Mutational analysis of a minibinder against a DUF5615 domain-containing protein

The target is a bacterial DUF5615 domain-containing protein.

Target sequence: MSLKLDENLDVRLVSMLRDEGFDVDTVRDEGLSGSSDEVIYQVCRDSRRVLVTLDLDFANPVRYPPEPTEGIVVVRVPRPLLGLIRATLLDALPEIKSGPLKGSLWIVEPGRIRVHEHRKGNGEEESE

Starting minibinder sequence: QLKPITLNVKKKYGMEVYKAIKKILPKGSNIKDILFKKDENGKPYTVIEFEADGYLISLILRN

Backbone model:
């Protein structure tokens, strides 16, 4: 599974995710730092990578439709502490690896994943 | 006023069971929540919650 981490995520999370077997890329490493949210979304969609971010702007499925993507993971923690973000992601990794993430928007919180519907739930039928 | 249903499922079959239920009972929601819990002995388990045809279904996933 291929991930792209937004620039707001600590680079130490990259090594953690690679140790878990993910193919991890970052916005920073590709020279995309300071790019608009629309550019980052398009790059993730076109490169077939799951977007992992702290930016709640990506939790808007009208502006950033998850359906054509490999999935969008927005990590929401009460405080942006590395230890809390790491623990929250570690708890969610089994579901990220094997759950219905493709084409979906997930809000990942301590102890919980809130799943927003894929295209089918937007009142349209969707092929699987 | 949803009727609650709780099913215990081995974790490796969790997504297959979810998909099978949604194929038979397609009305309702996709997955609403995934909860990470611990039992009284501290062993972790996962709960997948969704609505299907007037039921609120909780799949309890254990190894």
């Amino acid at each position: 599974m291929s991930l792209k981490l937004d620039e707001n995520l600590d680079v130490r999370l990259v090594s953690m995710l690679r140790d878990e077997g993910f193919d991890v890329d970052t916005v920073r490493d590709e020279g995309l730092s300071g790019s608009s949210d629309e550019v980052i979304y398009q790059v993730c969609r076109d490169s077939r990578r799951v977007l992992v971010t702290l930016d709640l702007d990506f939790a808007n499925p009208v502006r950033y439709p998850p359906e054509p993507t490999e999935g969008i993971v927005v990590v929401r923690v009460p405080r942006p502490l590395l230890g809390l973000i790491r623990a929250t992601l570690l708890d969610a990794l089994p579901e990220i690896k094997s759950g219905p993430l493709k084409g979906s928007l997930w809000i990942v919180e301590p102890g919980r994943i809130r799943v927003h519907e894929h295209r089918k739930g937007n009142g349209e039928e969707e092929s699987e | 006023q949803l009727k609650p249903i709780t099913l215990n499922v081995k974790k490796k079959y969790g997504m297959e069971v979810y998909k099978a239920i949604k194929k038979i009972l397609p009305k309702g929601s996709n997955i609403k929540d995934i909860l990470f819990k611990k039992d009284e002995n501290g062993k972790p388990y996962t709960v997948i919650e969704f609505e299907a045809d007037g039921y609120l279904i909780s799949l309890i996933l254990r190894n």

All structures and binding effects described here are computed and would need confirming by experiment.

Scoring of p.Asn8Tyr, p.Met15Lys and p.Thr46Leu together places the variant below the starting design in predicted binding. The mutations add hydrophobic bulk to the binder's first and third strands and a charge to its first helix. Neither sequence has a reliable pose on the target, so contacts cannot explain the decline. The starting sequence remains the working design.

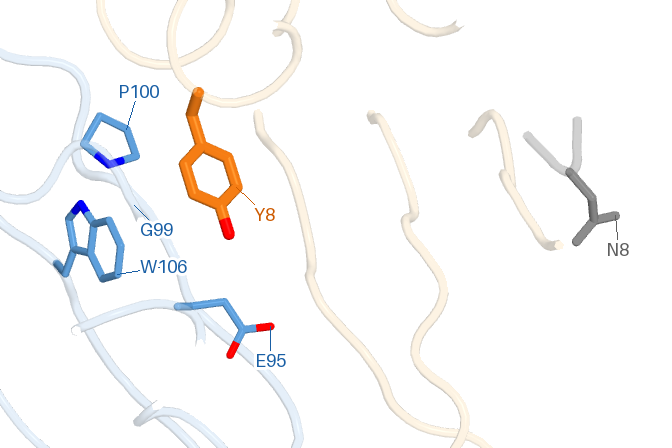
The p.Asn8Tyr site, with the old side chain in gray, the new one in orange, and target Glu95, Gly99, Pro100 and Trp106 in blue. Only one of the repeated predictions is pictured each time, with dashes for its possible hydrogen bonds; the description keeps to bonds found in a majority of the models.

Binding under p.Met15Arg, p.Asp33Asn and p.Thr46Trp is predicted to be impaired. The helix gains a positive charge, the second strand loses a negative one, and the third strand takes a large ring. The binder's placement stays uncertain, and the set is discarded.

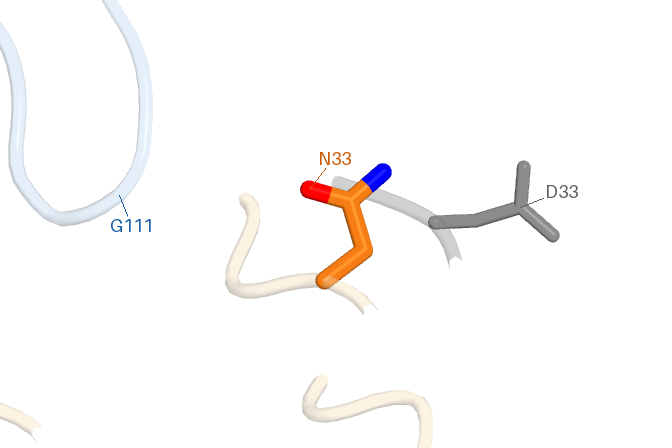
The p.Asp33Asn site with target Gly111.

With p.Asp33Tyr, p.Ile34His and p.Thr46Lys installed, the binder is expected to be inferior to the working design. Adjacent rings on the second strand and a lysine on the third yield no dependable docking, and the loss cannot be assigned to any one of them.

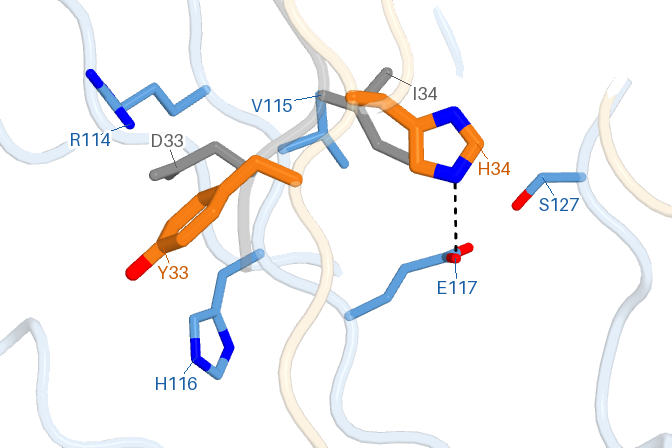
Mutations p.Ile34His and p.Asp33Tyr with target Arg114, Val115, His116 and Glu117.

The p.Lys23Glu variant is predicted to bind about as tightly as the working design. This charge reversal in the first helix leaves the pose unresolved and is not retained.

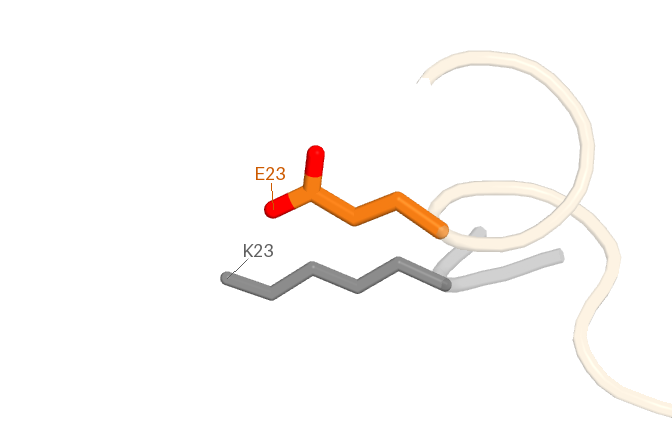
The p.Lys23Glu site, with no target residue near enough to draw.

For the variant combining p.Gln1His, p.Lys32Tyr and p.Phe36Leu, the computed effect is detrimental. It alters the binder's amino terminus, adds a ring at one second-strand position and removes one at another. There is no trustworthy interface from which to infer a cause.

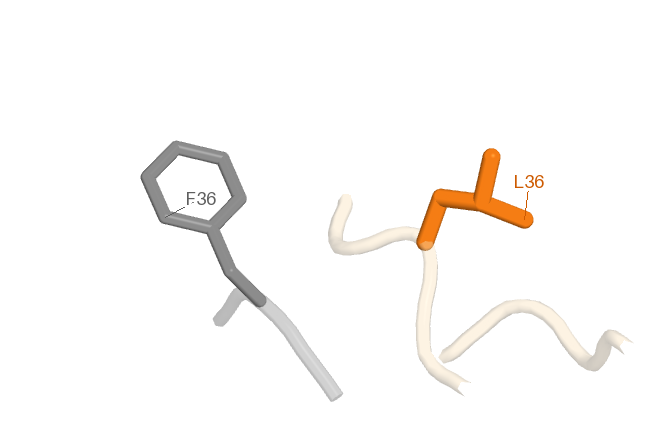
The p.Phe36Leu site, with no target residue within drawing range.

The variant carrying p.Lys11Arg, p.Asp33Glu and p.Ile34Val seems, in the model, to bind about as strongly as the working design. These conservative exchanges in the helix and second strand preserve charge and hydrophobic character. Docking remains unsettled, and the starting sequence is kept.

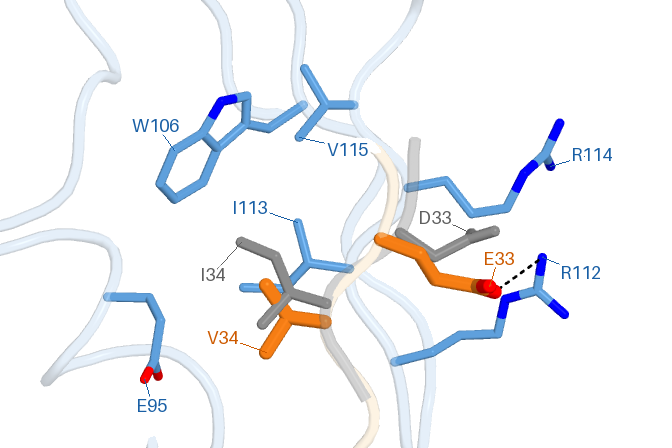
Mutations p.Ile34Val and p.Asp33Glu with target Glu95, Trp106 and Arg112 through Val115.

Scoring of p.Thr46Lys alone places its predicted binding above that of the working design. The binder now takes a defined pose, in which Lys46 on its third strand forms a salt bridge with target Glu95. Lysine offers reach and a positive charge that threonine lacks, which probably helps fix the orientation. The same mutation was in a losing set with p.Asp33Tyr and p.Ile34His, suggesting that one or both of those outweighed it. This variant becomes the working design.

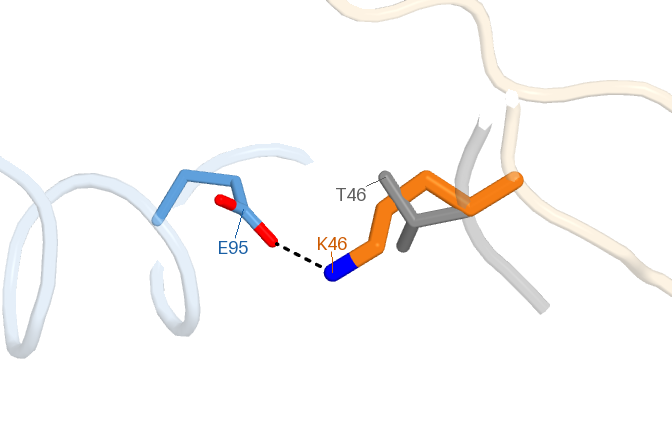
The p.Thr46Lys site with target Glu95.

Under p.Lys23Glu, p.Asn30His and p.Ile31Ser, predicted binding is greatly improved, and the pose shifts. Binder Lys23 had no stable partner, whereas Glu23 forms a salt bridge with target Arg119. On the binder's second strand, Asn30 only grazed target Glu117; His30 makes a backbone-to-backbone hydrogen bond with it and rests against target Arg119. Binder Ile31 had marginal contact with target Val115, while the smaller Ser31 sits against target His116.

Elsewhere, binder Tyr18 gains a hydrogen bond and Lys22 a salt bridge to target Glu117, and binder Lys27 meets target Lys120. Closer strand pairing and complementary charges plausibly act together. Although p.Lys23Glu alone was neutral in the starting sequence, its share here is not isolated. All three mutations are carried forward.

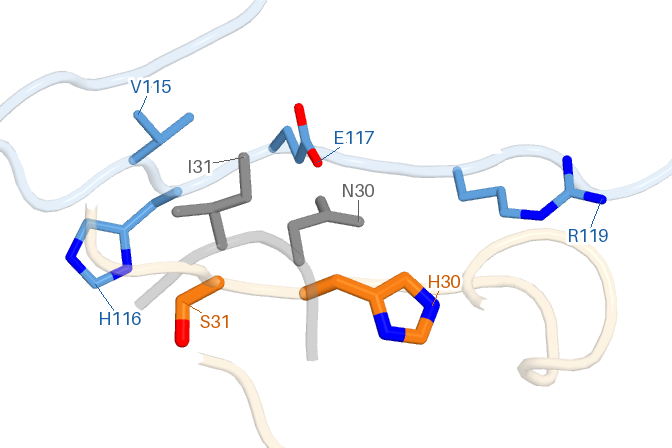
Mutations p.Asn30His and p.Ile31Ser with target Val115, His116, Glu117 and Arg119.

With p.Asn8Leu, p.Lys22Arg and p.Lys32Tyr installed, the binder is expected to be superior to the working design. Binder position 8 has no lasting target contact before or after. In the helix, Arg22 keeps the lysine's salt bridge to target Glu117 and its contact with target Arg119, and adds packing against Glu117 and a backbone hydrogen bond to Arg119. The broad guanidinium group may offer enough to offset the nearby like charge of Arg119.

Binder Tyr32 retains the lysine's backbone pairing and packing with target Val115, while binder Tyr18 now also lies against target Glu117. The new contacts cluster around binder position 22, but the mutations are not tested separately. All three enter the working design.

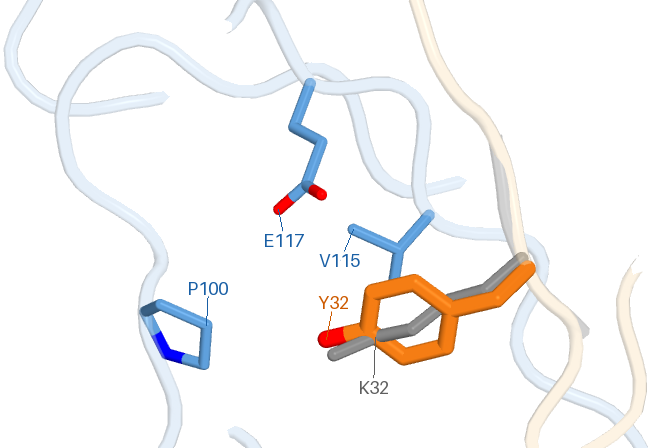
The p.Lys32Tyr site with target Pro100, Val115 and Glu117.

For p.Asp33Ala, the computed effect is inconsequential. This second-strand position trades a salt bridge with target Arg114 for contact with target Arg112, and binder Tyr18 loses its packing against target Glu117. The salt bridge appears dispensable, or the new contact compensates for it. The working design keeps Asp33.

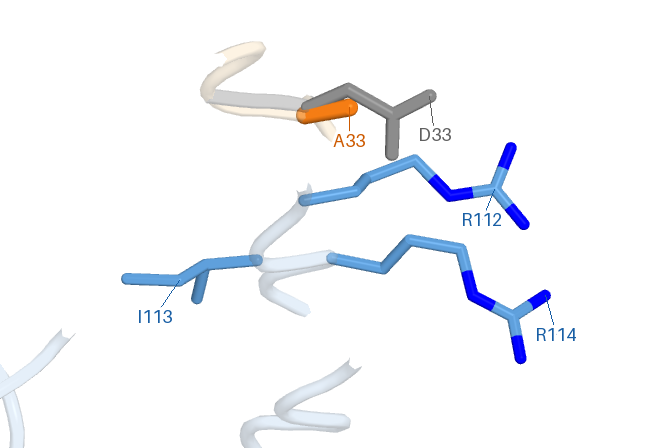
The p.Asp33Ala site with target Arg112, Ile113 and Arg114.

The variant with p.His30Asn, p.Ser31Arg and p.Lys46Ser appears, by prediction, to bind less strongly than the working design. Binder Asn30 preserves the backbone bond to target Glu117, and binder Arg31 still touches target His116, but the short, neutral Ser46 loses the salt bridge to target Glu95. Binder Glu23 also loses its bridge to target Arg119, and binder Arg22 gives up its backbone bond to that residue and its packing against Glu117. Removal of Lys46 is a likely contributor, given its benefit in isolation. The set is rejected.

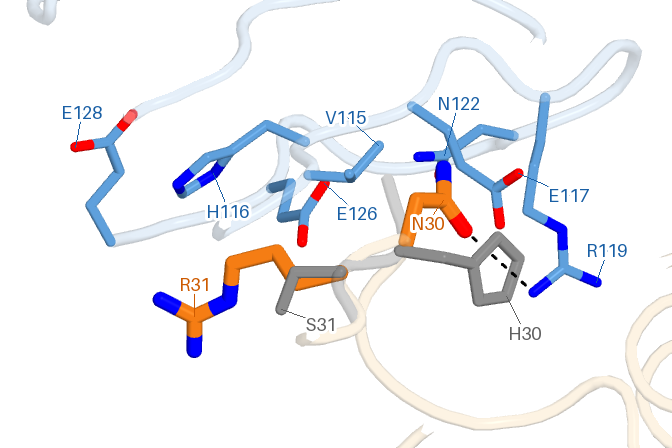
Mutations p.His30Asn and p.Ser31Arg with nearby target residues, including Val115, His116, Glu117 and Arg119.

Scoring of p.Arg22Tyr places it far below the working design in predicted binding. The tyrosine still leans on target Arg119 but loses the backbone bond to it, along with the salt bridge and packing at target Glu117. Binder Tyr18 also leaves Glu117 for target Glu95 and Pro100, and binder Ser29 gains a hydrogen bond to target His118. These new contacts apparently cannot replace a positive side chain holding the helix to Glu117.

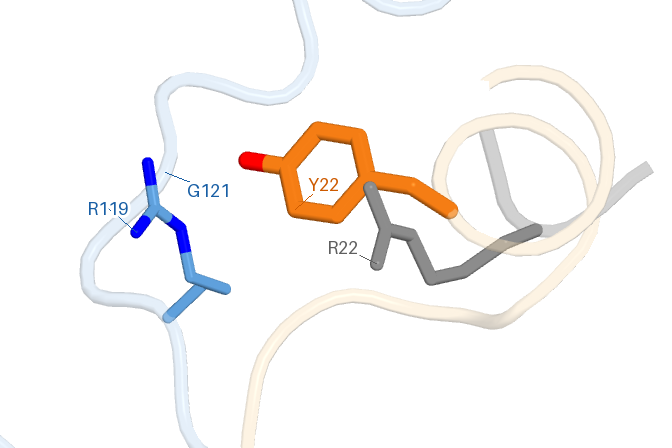
The p.Arg22Tyr site with target Arg119 and Gly121.

Modelled binding under p.Leu25Ala is severely impaired. Binder Leu25, in the loop between the helix and second strand, makes a backbone hydrogen bond to target Arg119, whereas Ala25 has no persistent contact. The pose shifts, binder Tyr18 disengages from target Glu117, and binder Arg22 loses its packing there. Because alanine has the same backbone groups, the leucine side chain probably matters by holding the loop in shape.

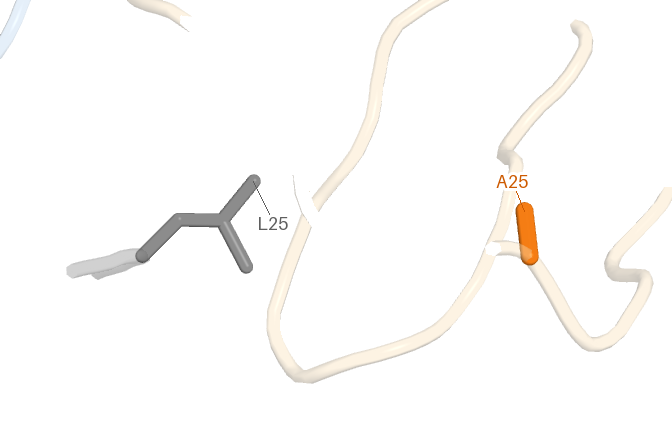
The p.Leu25Ala site, with no target residue close enough to show.

With p.Glu23Trp installed, the binder is expected to be markedly inferior to the working design. A bulky neutral ring replaces the helix carboxylate that paired with target Arg119, and the binder can no longer be placed reliably. Loss of that charge pair probably contributes. The bridge also breaks in a variant that retains a pose, however, so the ring itself may be disruptive.

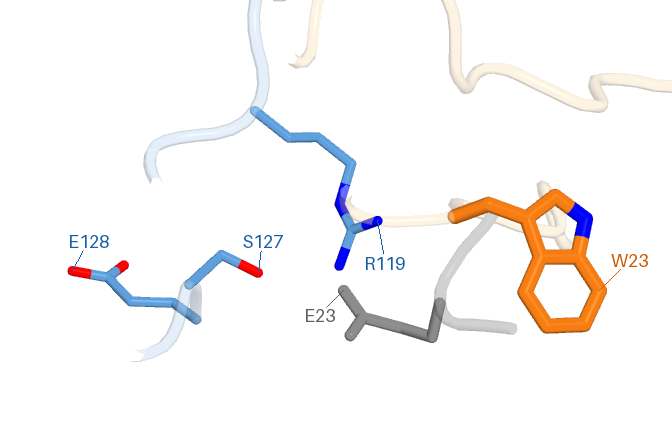
The p.Glu23Trp variant laid onto the working design's pose, with target Arg119, Ser127 and Glu128.

The p.Asp33Phe variant is predicted to bind about as tightly as the working design. The ring lies against target Arg112 and Arg114 in place of the salt bridge to Arg114. Binder Ser31 moves from target His116 to hydrogen-bond and pack with Arg114, and binder Ser29 bonds to target His118. Together with the alanine result, this suggests that packing can substitute for charge at position 33, with no net gain. The mutation is not adopted.

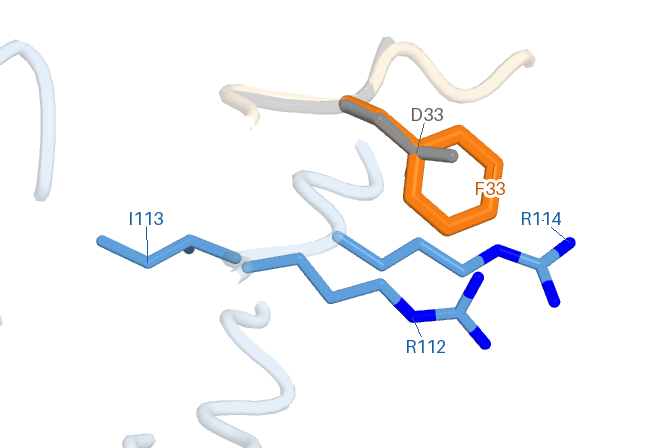
The p.Asp33Phe site with target Arg112, Ile113 and Arg114.

For p.His30Asn, p.Ser31Tyr and p.Glu51Tyr together, the computed effect is strongly detrimental. Binder Asn30 keeps the backbone bond to target Glu117 but not the contact with target Arg119. Binder Tyr31 spans target Arg114 and His116, and position 51 on the third strand remains without a steady partner. Binder Tyr18 turns from Glu117 to target Glu95 and Pro100, Ser29 bonds to target His118, and Glu23 loses its salt bridge. Both variants that combine Asn30 with a large residue at 31 break that bridge, so these strand changes may disturb the helix contacts, although their effects cannot be separated.

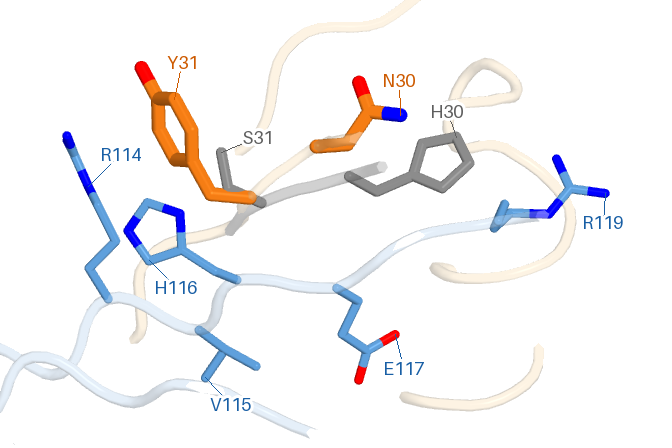
Mutations p.His30Asn and p.Ser31Tyr with target Arg114 through Glu117 and Arg119.

The variant with p.Arg22Phe, p.Pro26Ile and p.Phe36Ala seems, in the model, to bind far less strongly than the working design. Binder Phe22 keeps only packing against target Arg119. In the loop, Ile26 gains a backbone hydrogen bond to Arg119, which Pro26 merely brushed, but binder Gly28 and His30 lose their contacts with that residue. On the second strand, Ala36 stays paired with target Gly111 yet no longer reaches target Ile113. The decline echoes that of the other aromatic residue at position 22, though lost hydrophobic contact and the altered loop may add to it.

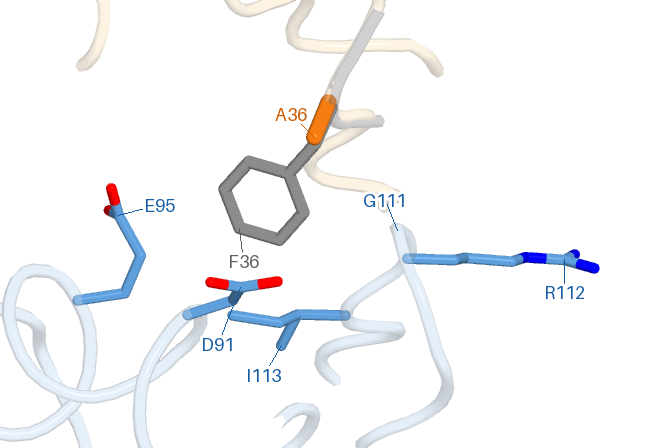
The p.Phe36Ala site with target Asp91, Glu95, Gly111, Arg112 and Ile113.

The best design overall carries p.Asn8Leu, p.Lys22Arg, p.Lys23Glu, p.Asn30His, p.Ile31Ser, p.Lys32Tyr and p.Thr46Lys. It has a confidently modelled interface and is predicted to bind far better than the starting design.

Final sequence: QLKPITLLVKKKYGMEVYKAIREILPKGSHSYDILFKKDENGKPYKVIEFEADGYLISLILRN

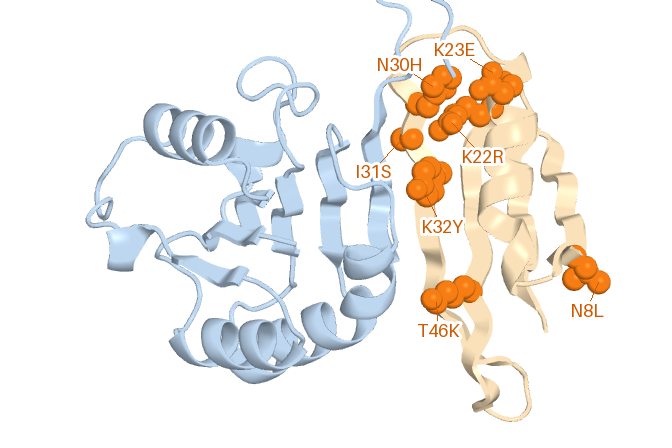
The final complex, with the target in pale blue, the binder in pale orange and side chains that differ from the start as orange spheres.

The predictions favor a binder that lays a strand alongside the target's segment from Gly111 to Glu117. Binder His30, Tyr32, Ile34 and Phe36 pair through their backbones with target Glu117, Val115, Ile113 and Gly111, respectively, and binder Gly28 extends the pairing to target Arg119. The favored strand has histidine at 30, a small serine at 31 and a large hydrophobic residue at 36, although the evidence for each comes from combined mutations. Binder position 33 accepts aspartate, alanine or phenylalanine about equally.

Around that strand, the predictions favor complementary charges: lysine at binder position 46 for target Glu95, arginine at 22 for target Glu117, and glutamate at 23 for target Arg119. Binder Tyr18 supports the contact with Glu117, and Leu25 appears to position the loop against Arg119. The changes to avoid, on these predictions, are aromatic residues in place of the helix charges, shortening Leu25 to alanine, and combining Asn30 with a bulky residue at 31.